User: The target is the putative HTH-type transcriptional regulator YtcD from Microbacteriaceae.

Target sequence: MSTDLNSIKERIQATDRDVFFSVLSHIGDKWSLVLLGVLSREPMRYTQLVERIPKISRRMLTVTLRQLERDGLIERVVHAETPPWFEYALTELGQTLIVPVRALADWTLDNIDLIIEKRAAYDRENPST

Starting minibinder: MEKFLEILVKDLEEIKNGKEFSEYEKPNLKVDSFYYIHKSKKTGENEELGEKLEKVYKEVFEN

Predicted structure:
Amino acid sequence: MSTDLNSIKERIQATDRDVFFSVLSHIGDKWSLVLLGVLSREPMRYTQLVERIPKISRRMLTVTLRQLERDGLIERVVHAETPPWFEYALTELGQTLIVPVRALADWTLDNIDLIIEKRAAYDRENPST
Amino acid sequence: MEKFLEILVKDLEEIKNGKEFSEYEKPNLKVDSFYYIHKSKKTGENEELGEKLEKVYKEVFEN
Repeated sequence: MSTDLNSIKERIQATDRDVFFSVLSHIGDKWSLVLLGVLSREPMRYTQLVERIPKISRRMLTVTLRQLERDGLIERVVHAETPPWFEYALTELGQTLIVPVRALADWTLDNIDLIIEKRAAYDRENPST
Repeated sequence: MEKFLEILVKDLEEIKNGKEFSEYEKPNLKVDSFYYIHKSKKTGENEELGEKLEKVYKEVFEN
């Protein structure tokens, strides 16, 4: 990939921009990251996700699952047993997203102390904002 | 198993009492509820919660 941001802009304009930014937003979305991380370890049923992620609201869990499924990053795996059941799992496509997500998380962790320091300095220079 | 039964009972009771749920939520709640109702009966574990879940399941999905 070229380091020239103009070539990226041209590629974005040559595609569906709404879909592009929607998919890109998962990298910055807390609950998408949490769900991708949890599902990268093993598939889970809905109630297992509720139990595993106690801070997520039911509405946010549902919205996030639907968005990831619509984008083909997760899927429902049906088990034809008695009774039948299903679980959410990363797709092959979803697995490929783990690499850039981890890289961004690593960058953030590597720089978090510096960022905290910079924020504190800014807040001292810009009080009450 | 007990945690999952409690989660499902709570969610279905809220829906019974007028909380809206989406068409995306229906399969999640229906499938998991049916699964745990069956598991409770098969194992004999958590019979009281399993029966409670089955009652509210029928009120939400079979009414």

All structures and effects on binding here come from computation, not measurement.

What does I7Q do? The binder's I7, in helix 1, rests against the target's V50 and E51.

Expert: The predicted effect is strongly negative, and the starting design remains the template. The mutant has no reliable bound pose. Polar glutamine is probably a poor substitute for a hydrophobic side chain covering the target's V50.

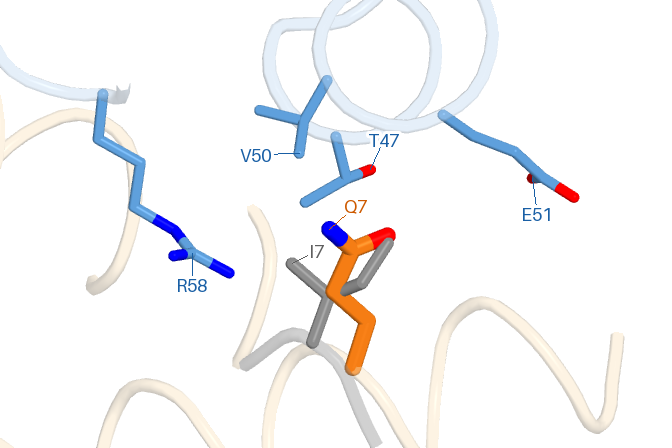
I7Q near target T47, V50, E51 and R58, with the old side chain gray, the new one orange and target residues blue. Throughout, dashed lines are the polar contacts of just the one model drawn; the description keeps to bonds found in a majority of the models.

User: What about Y35I in helix 2, where the tyrosine lies against the target's R45 and W85?

Expert: It has a large negative predicted effect. The binder can no longer be placed with confidence. A short, branched isoleucine likely cannot replace the broad ring that tyrosine offers to arginine and tryptophan.

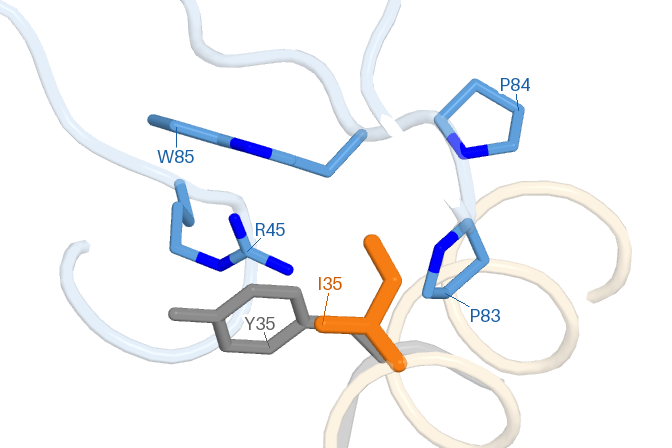
Y35I beside target R45, P83, P84 and W85.

User: Y24, in binder helix 2, touches the target's T62, L65, R66 and R76, and hydrogen-bonds to E69, Y88 and the L65 backbone. How does Y24V fare?

Expert: The effect is predicted to be negative. No dependable pose emerges, perhaps because valine has neither the reach to fill this site nor a hydroxyl for those bonds.

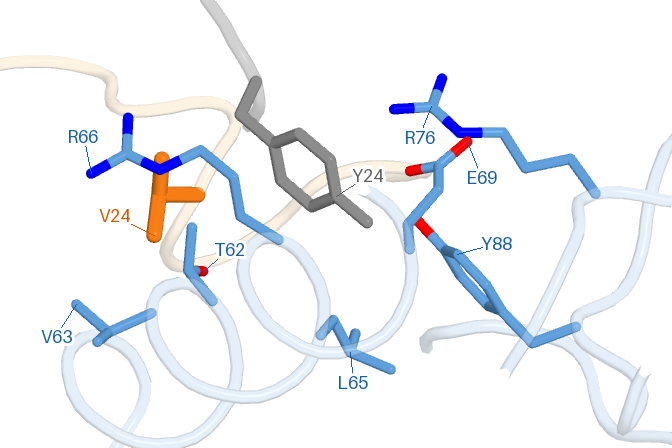
Y24V laid onto the template's pose, among target T62, L65, R66, E69 and Y88.

User: And L29P? This helix 2 leucine only grazes the target's Y46.

Expert: The prediction is strongly negative. The mutant's placement is uncertain. With so little direct contact to lose, the likely cause is that proline distorts the helix carrying most of the interface.

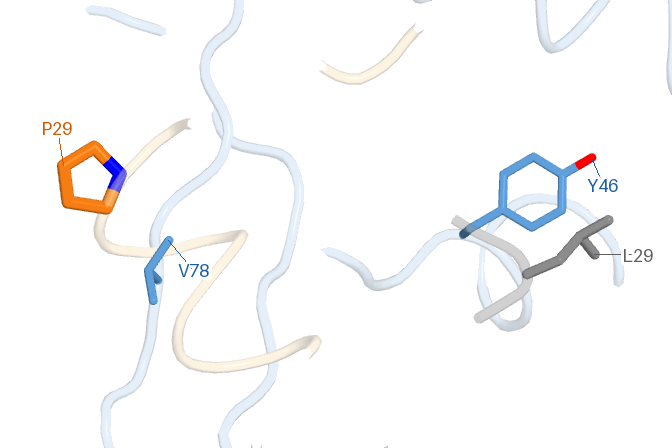
L29P laid onto the template's pose, near target Y46 and V78.

User: What if Y24E replaces the tyrosine that bonds to the target's E69 and Y88?

Expert: That change has a negative predicted effect, and yields no trustworthy complex. Glutamate gives up the ring and may bring its charge too near the target's E69.

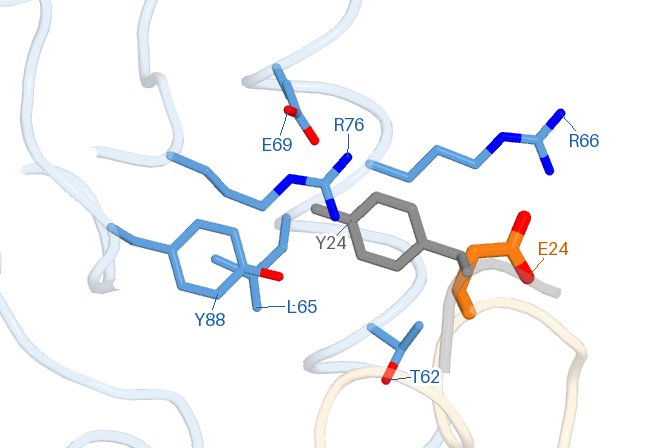
Y24E among target T62, L65, R66, E69, R76 and Y88.

User: In helix 1, the binder's F4 contacts the target's T47, Q48 and E51. What does F4I do?

Expert: Predicted binding is essentially unchanged, so the template stays. Isoleucine still touches the target's Q48 and E51 but not T47. Among other shifts, binder K3 loses its salt bridge to target E51, while binder D32 gains one to target R45. The ring appears dispensable.

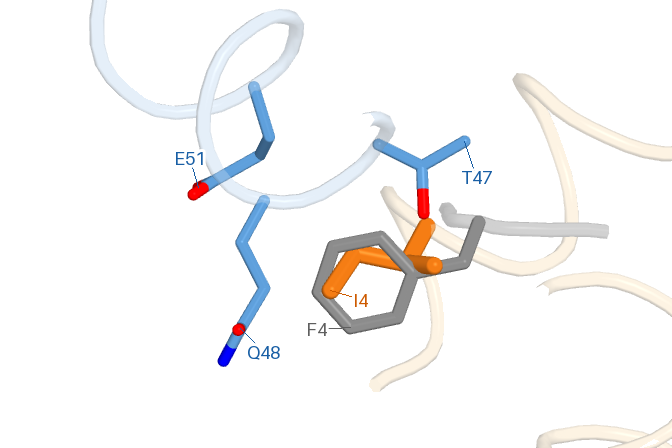
F4I beside target T47, Q48 and E51.

User: How about N28Q? This helix 2 asparagine sits against the target's Y46 and Y88 and hydrogen-bonds to the latter.

Expert: The predicted effect is negative, with no well-defined pose. Glutamine offers the same amide one carbon farther out, which suggests that length matters here.

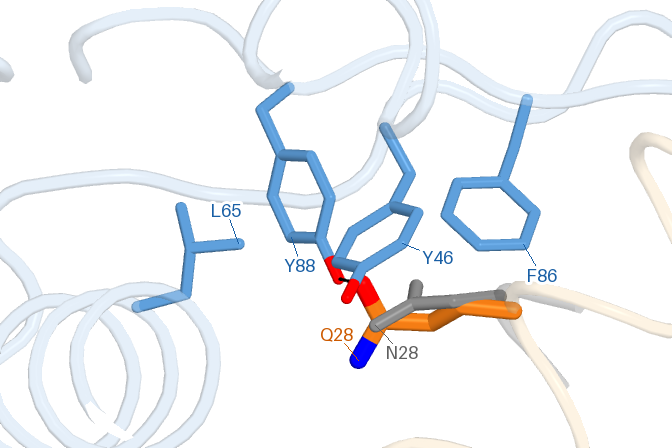
N28Q near target Y46, L65, F86 and Y88.

User: And F34M, where helix 2 meets the target's P83?

Expert: It comes out neutral in the prediction. Methionine keeps the same contact, so a flexible nonpolar side chain seems to serve as well as the ring. The template keeps F34.

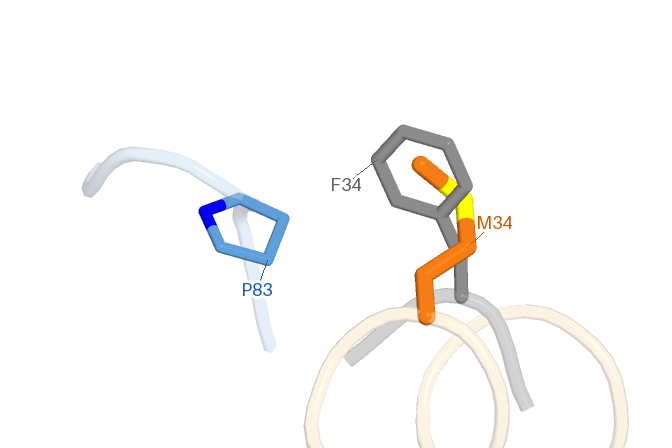
F34M beside target P83.

User: What does Y24Q do at the tyrosine's site by the target's L65, E69 and Y88?

Expert: Its predicted effect is strongly negative, and the binder finds no reliable placement. Since valine, glutamate and glutamine all do worse, losing the ring and hydroxyl is a likelier common cause than charge.

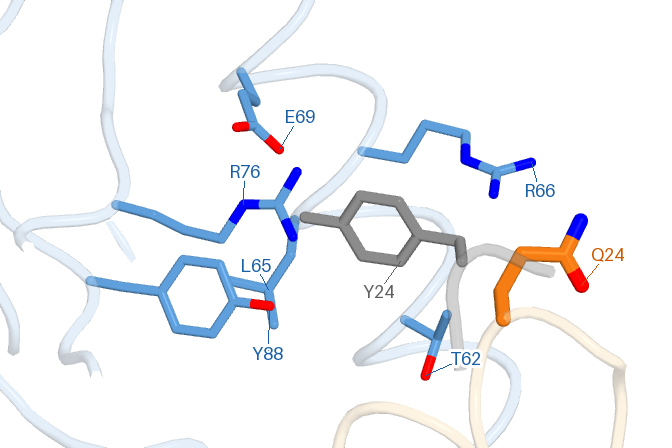
Y24Q among target T62, L65, R66, E69, R76 and Y88.

User: P27, in binder helix 2, leans on the target's F86. What happens with P27E?

Expert: A large positive effect is predicted, and this mutant becomes the template. Glutamate trades that contact for a salt bridge with the target's R76. Binder E25 gains a hydrogen bond to target T62, though binder Y24 loses its bond to the target's L65 backbone and binder D11 packs less against target R58. The new charge pair and the removal of a helical proline may both help.

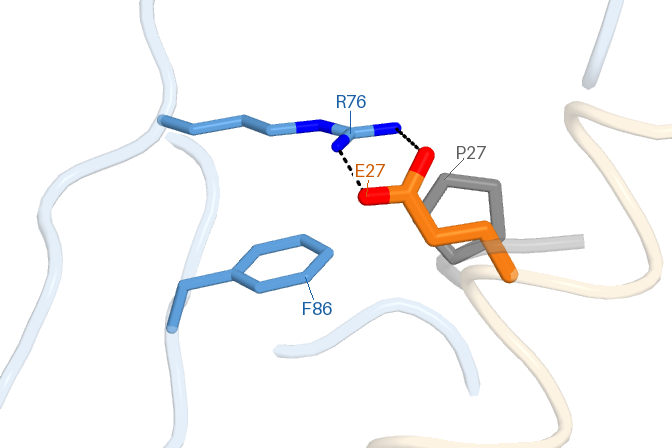
P27E near target R76 and F86.

User: On this template, binder Y24 touches the target's T62, L65 and R66 and bonds to E69 and Y88. How does Y24E fare here?

Expert: The predicted effect is again negative. Glutamate forms a salt bridge with the target's R66, but loses the L65 contact and both hydrogen bonds. The bridge from binder E27 to target R76 also goes. One new charge pair apparently cannot repay all that.

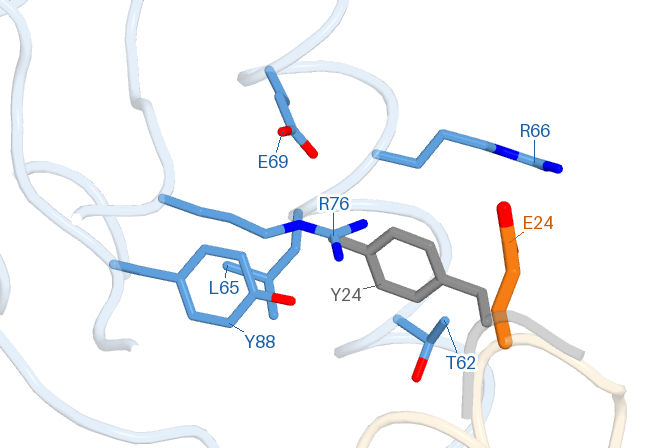
Y24E on the P27E template, near target T62, R66, E69 and Y88.

User: What about F4E, replacing the ring that lies on the target's T47, Q48 and E51?

Expert: The prediction is positive, so F4E joins P27E in the template. Glutamate keeps contact with the target's T47 but sits near the like charge of E51. These contacts do not explain the gain.

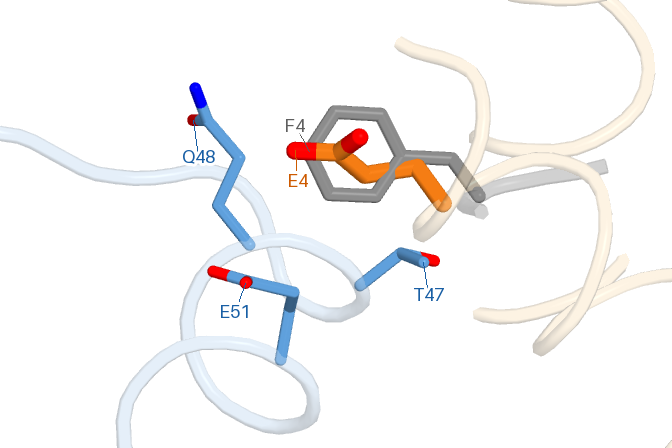
F4E beside target T47, Q48 and E51.

User: Binder N28 now touches the target's Y46, F86 and Y88, still bonding to Y88. What does N28Y do?

Expert: It has a strongly negative predicted effect. Tyrosine keeps that bond and reaches the target's T62, but binder Y24 loses its hold on target L65, E69 and Y88. The added bulk probably pushes its neighbour aside.

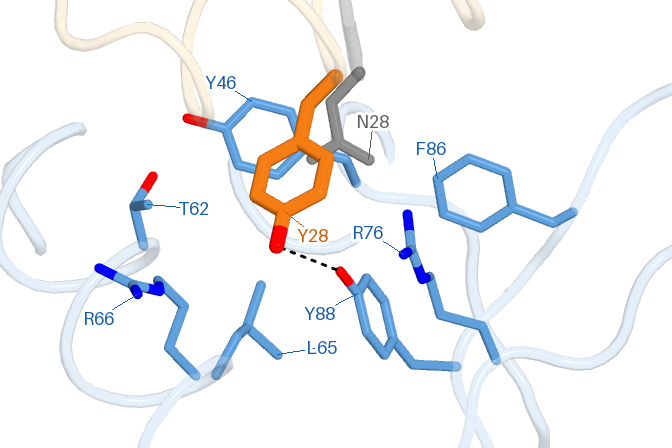
N28Y among target Y46, T62, L65, F86 and Y88.

User: And D32Q? This helix 2 aspartate pairs with the target's R45 and hydrogen-bonds to the T47 side chain and the Y46 and T47 backbone.

Expert: The predicted effect is large and negative. No convincing pose remains. A short carboxylate seems suited to gathering these closely spaced donors, whereas glutamine is longer and uncharged.

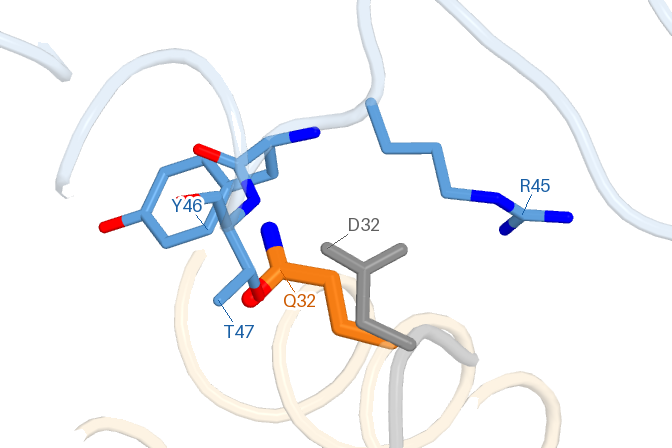
D32Q laid onto the template's pose, beside target R45, Y46 and T47.

User: What of N28E, at the asparagine nestled among the target's Y46, F86 and Y88?

Expert: Strongly negative, by the prediction. Glutamate still bonds to the target's Y88 but leaves F86, while binder Y24 loses target L65 and E69, and binder E25 loses its bond to target T62. A longer, charged side chain likely unsettles this aromatic site.

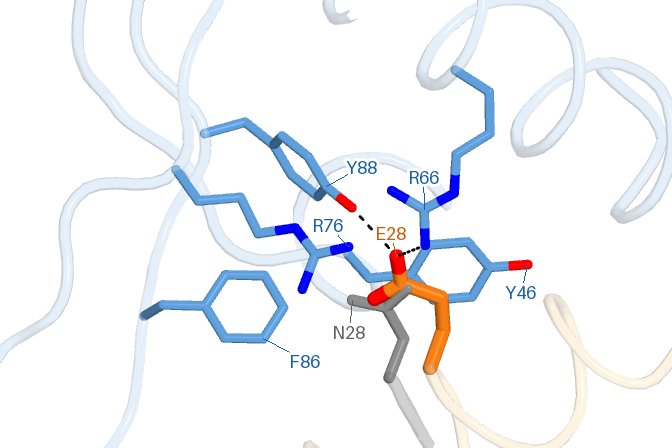
N28E near target Y46, R76, F86 and Y88.

User: Y36, in binder helix 2, rests on the target's R45. How does Y36L do?

Expert: The predicted effect is positive, and the template now carries Y36L with F4E and P27E. Leucine only brushes the target's R45 and T47, and binder E25 packs less against target T62, but binder E4 gains a salt bridge to target R45. Removing the ring may free the arginine for that pairing.

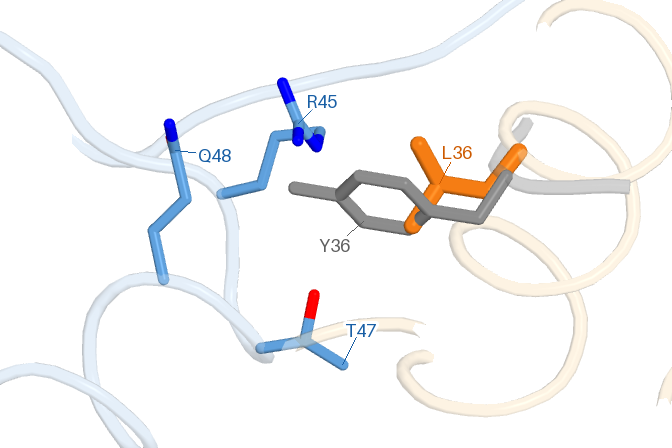
Y36L near target R45, T47 and Q48.

User: What if N28I replaces the asparagine that bonds to the target's Y88?

Expert: A negative effect is predicted. Isoleucine touches the target's Y46 and F86 but loses Y88, and the bridge from binder E27 to target R76 disappears. Taken together, the mutants here suggest a need for both small size and a polar tip.

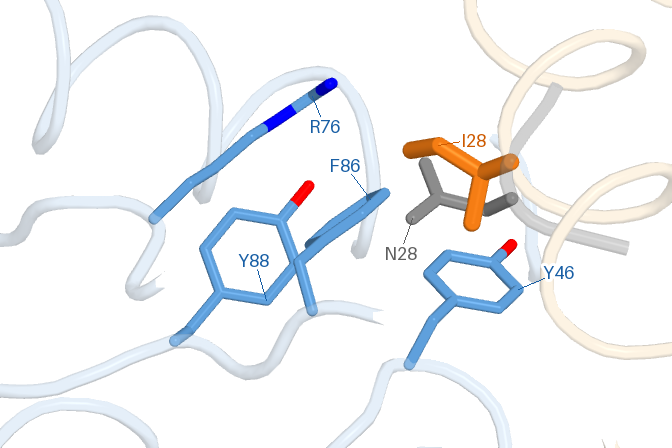
N28I among target Y46, R76, F86 and Y88.

User: And L8Y, where helix 1 meets the target's T47?

Expert: The predicted effect is strongly negative. The complex cannot be modelled with confidence, possibly because tyrosine is too large for the space leucine fills.

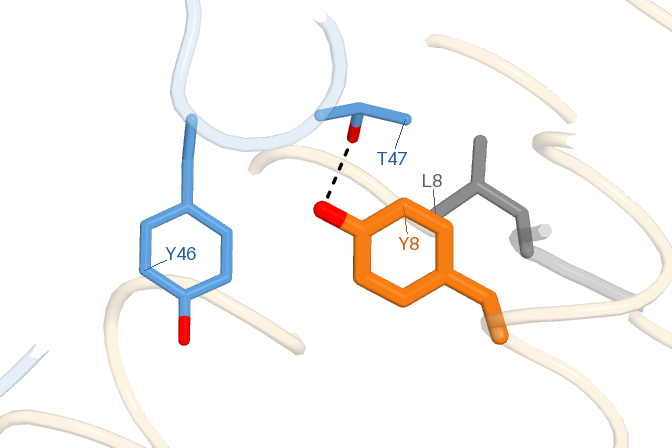
L8Y beside target Y46 and T47.

User: V31, in binder helix 2, contacts the target's W85 and F86. What does V31W do?

Expert: It makes no appreciable predicted difference, so the template keeps valine. Tryptophan adds contact with the target's P84, while binder N28 loses touch with target F86. The two may cancel.

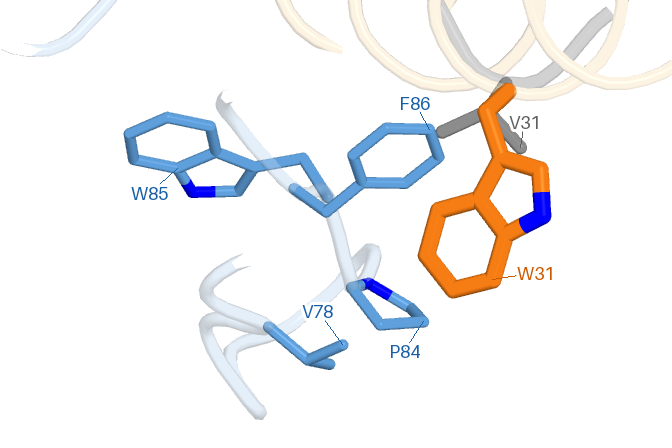
V31W near target V78, P84, W85 and F86.

User: Which design is best overall, and what does this target want from a binder?

Expert: The best carries F4E, P27E and Y36L. Its predicted binding is far better than the starting design's, and its interface is modelled with confidence.

Its sequence: MEKELEILVKDLEEIKNGKEFSEYEKENLKVDSFYLIHKSKKTGENEELGEKLEKVYKEVFEN

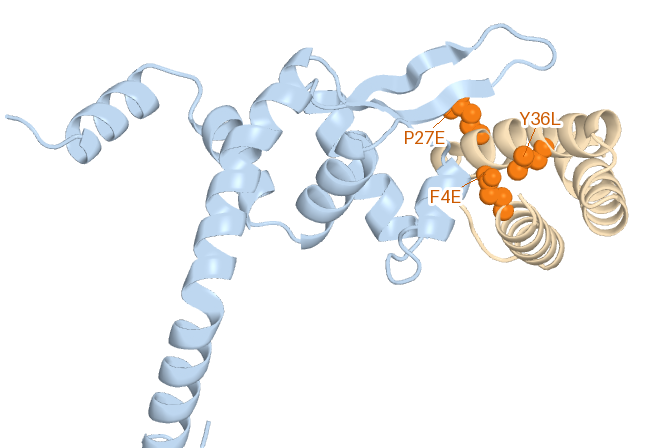
The whole final complex, with the target pale blue, the binder pale orange and the side chains changed by F4E, P27E and Y36L as orange spheres.

The predictions favor an interface built mainly on binder helix 2. They favor tyrosine at 24, bonding to the target's E69 and Y88, and a compact asparagine at 28 that shares Y88 without crowding it. Aspartate at 32 suits the target's R45 to T47 stretch, and tyrosine at 35 covers its R45 and W85. On helix 1, the aliphatic I7 and L8 are preferred against the target's V50 and T47.

Acidic side chains are favored at 27, facing the target's R76, and at 4, which reaches the target's R45 once position 36 is leucine. Positions 31 and 34 tolerate the other nonpolar side chains tried, without predicted gain.

The predictions argue against proline within helix 2, giving up the rings at 24 or 35, a polar residue at 7, a bulky ring at 8, and larger side chains at 28 or 32. They also disfavor buying a new contact at the cost of the hydrogen bonds around binder Y24.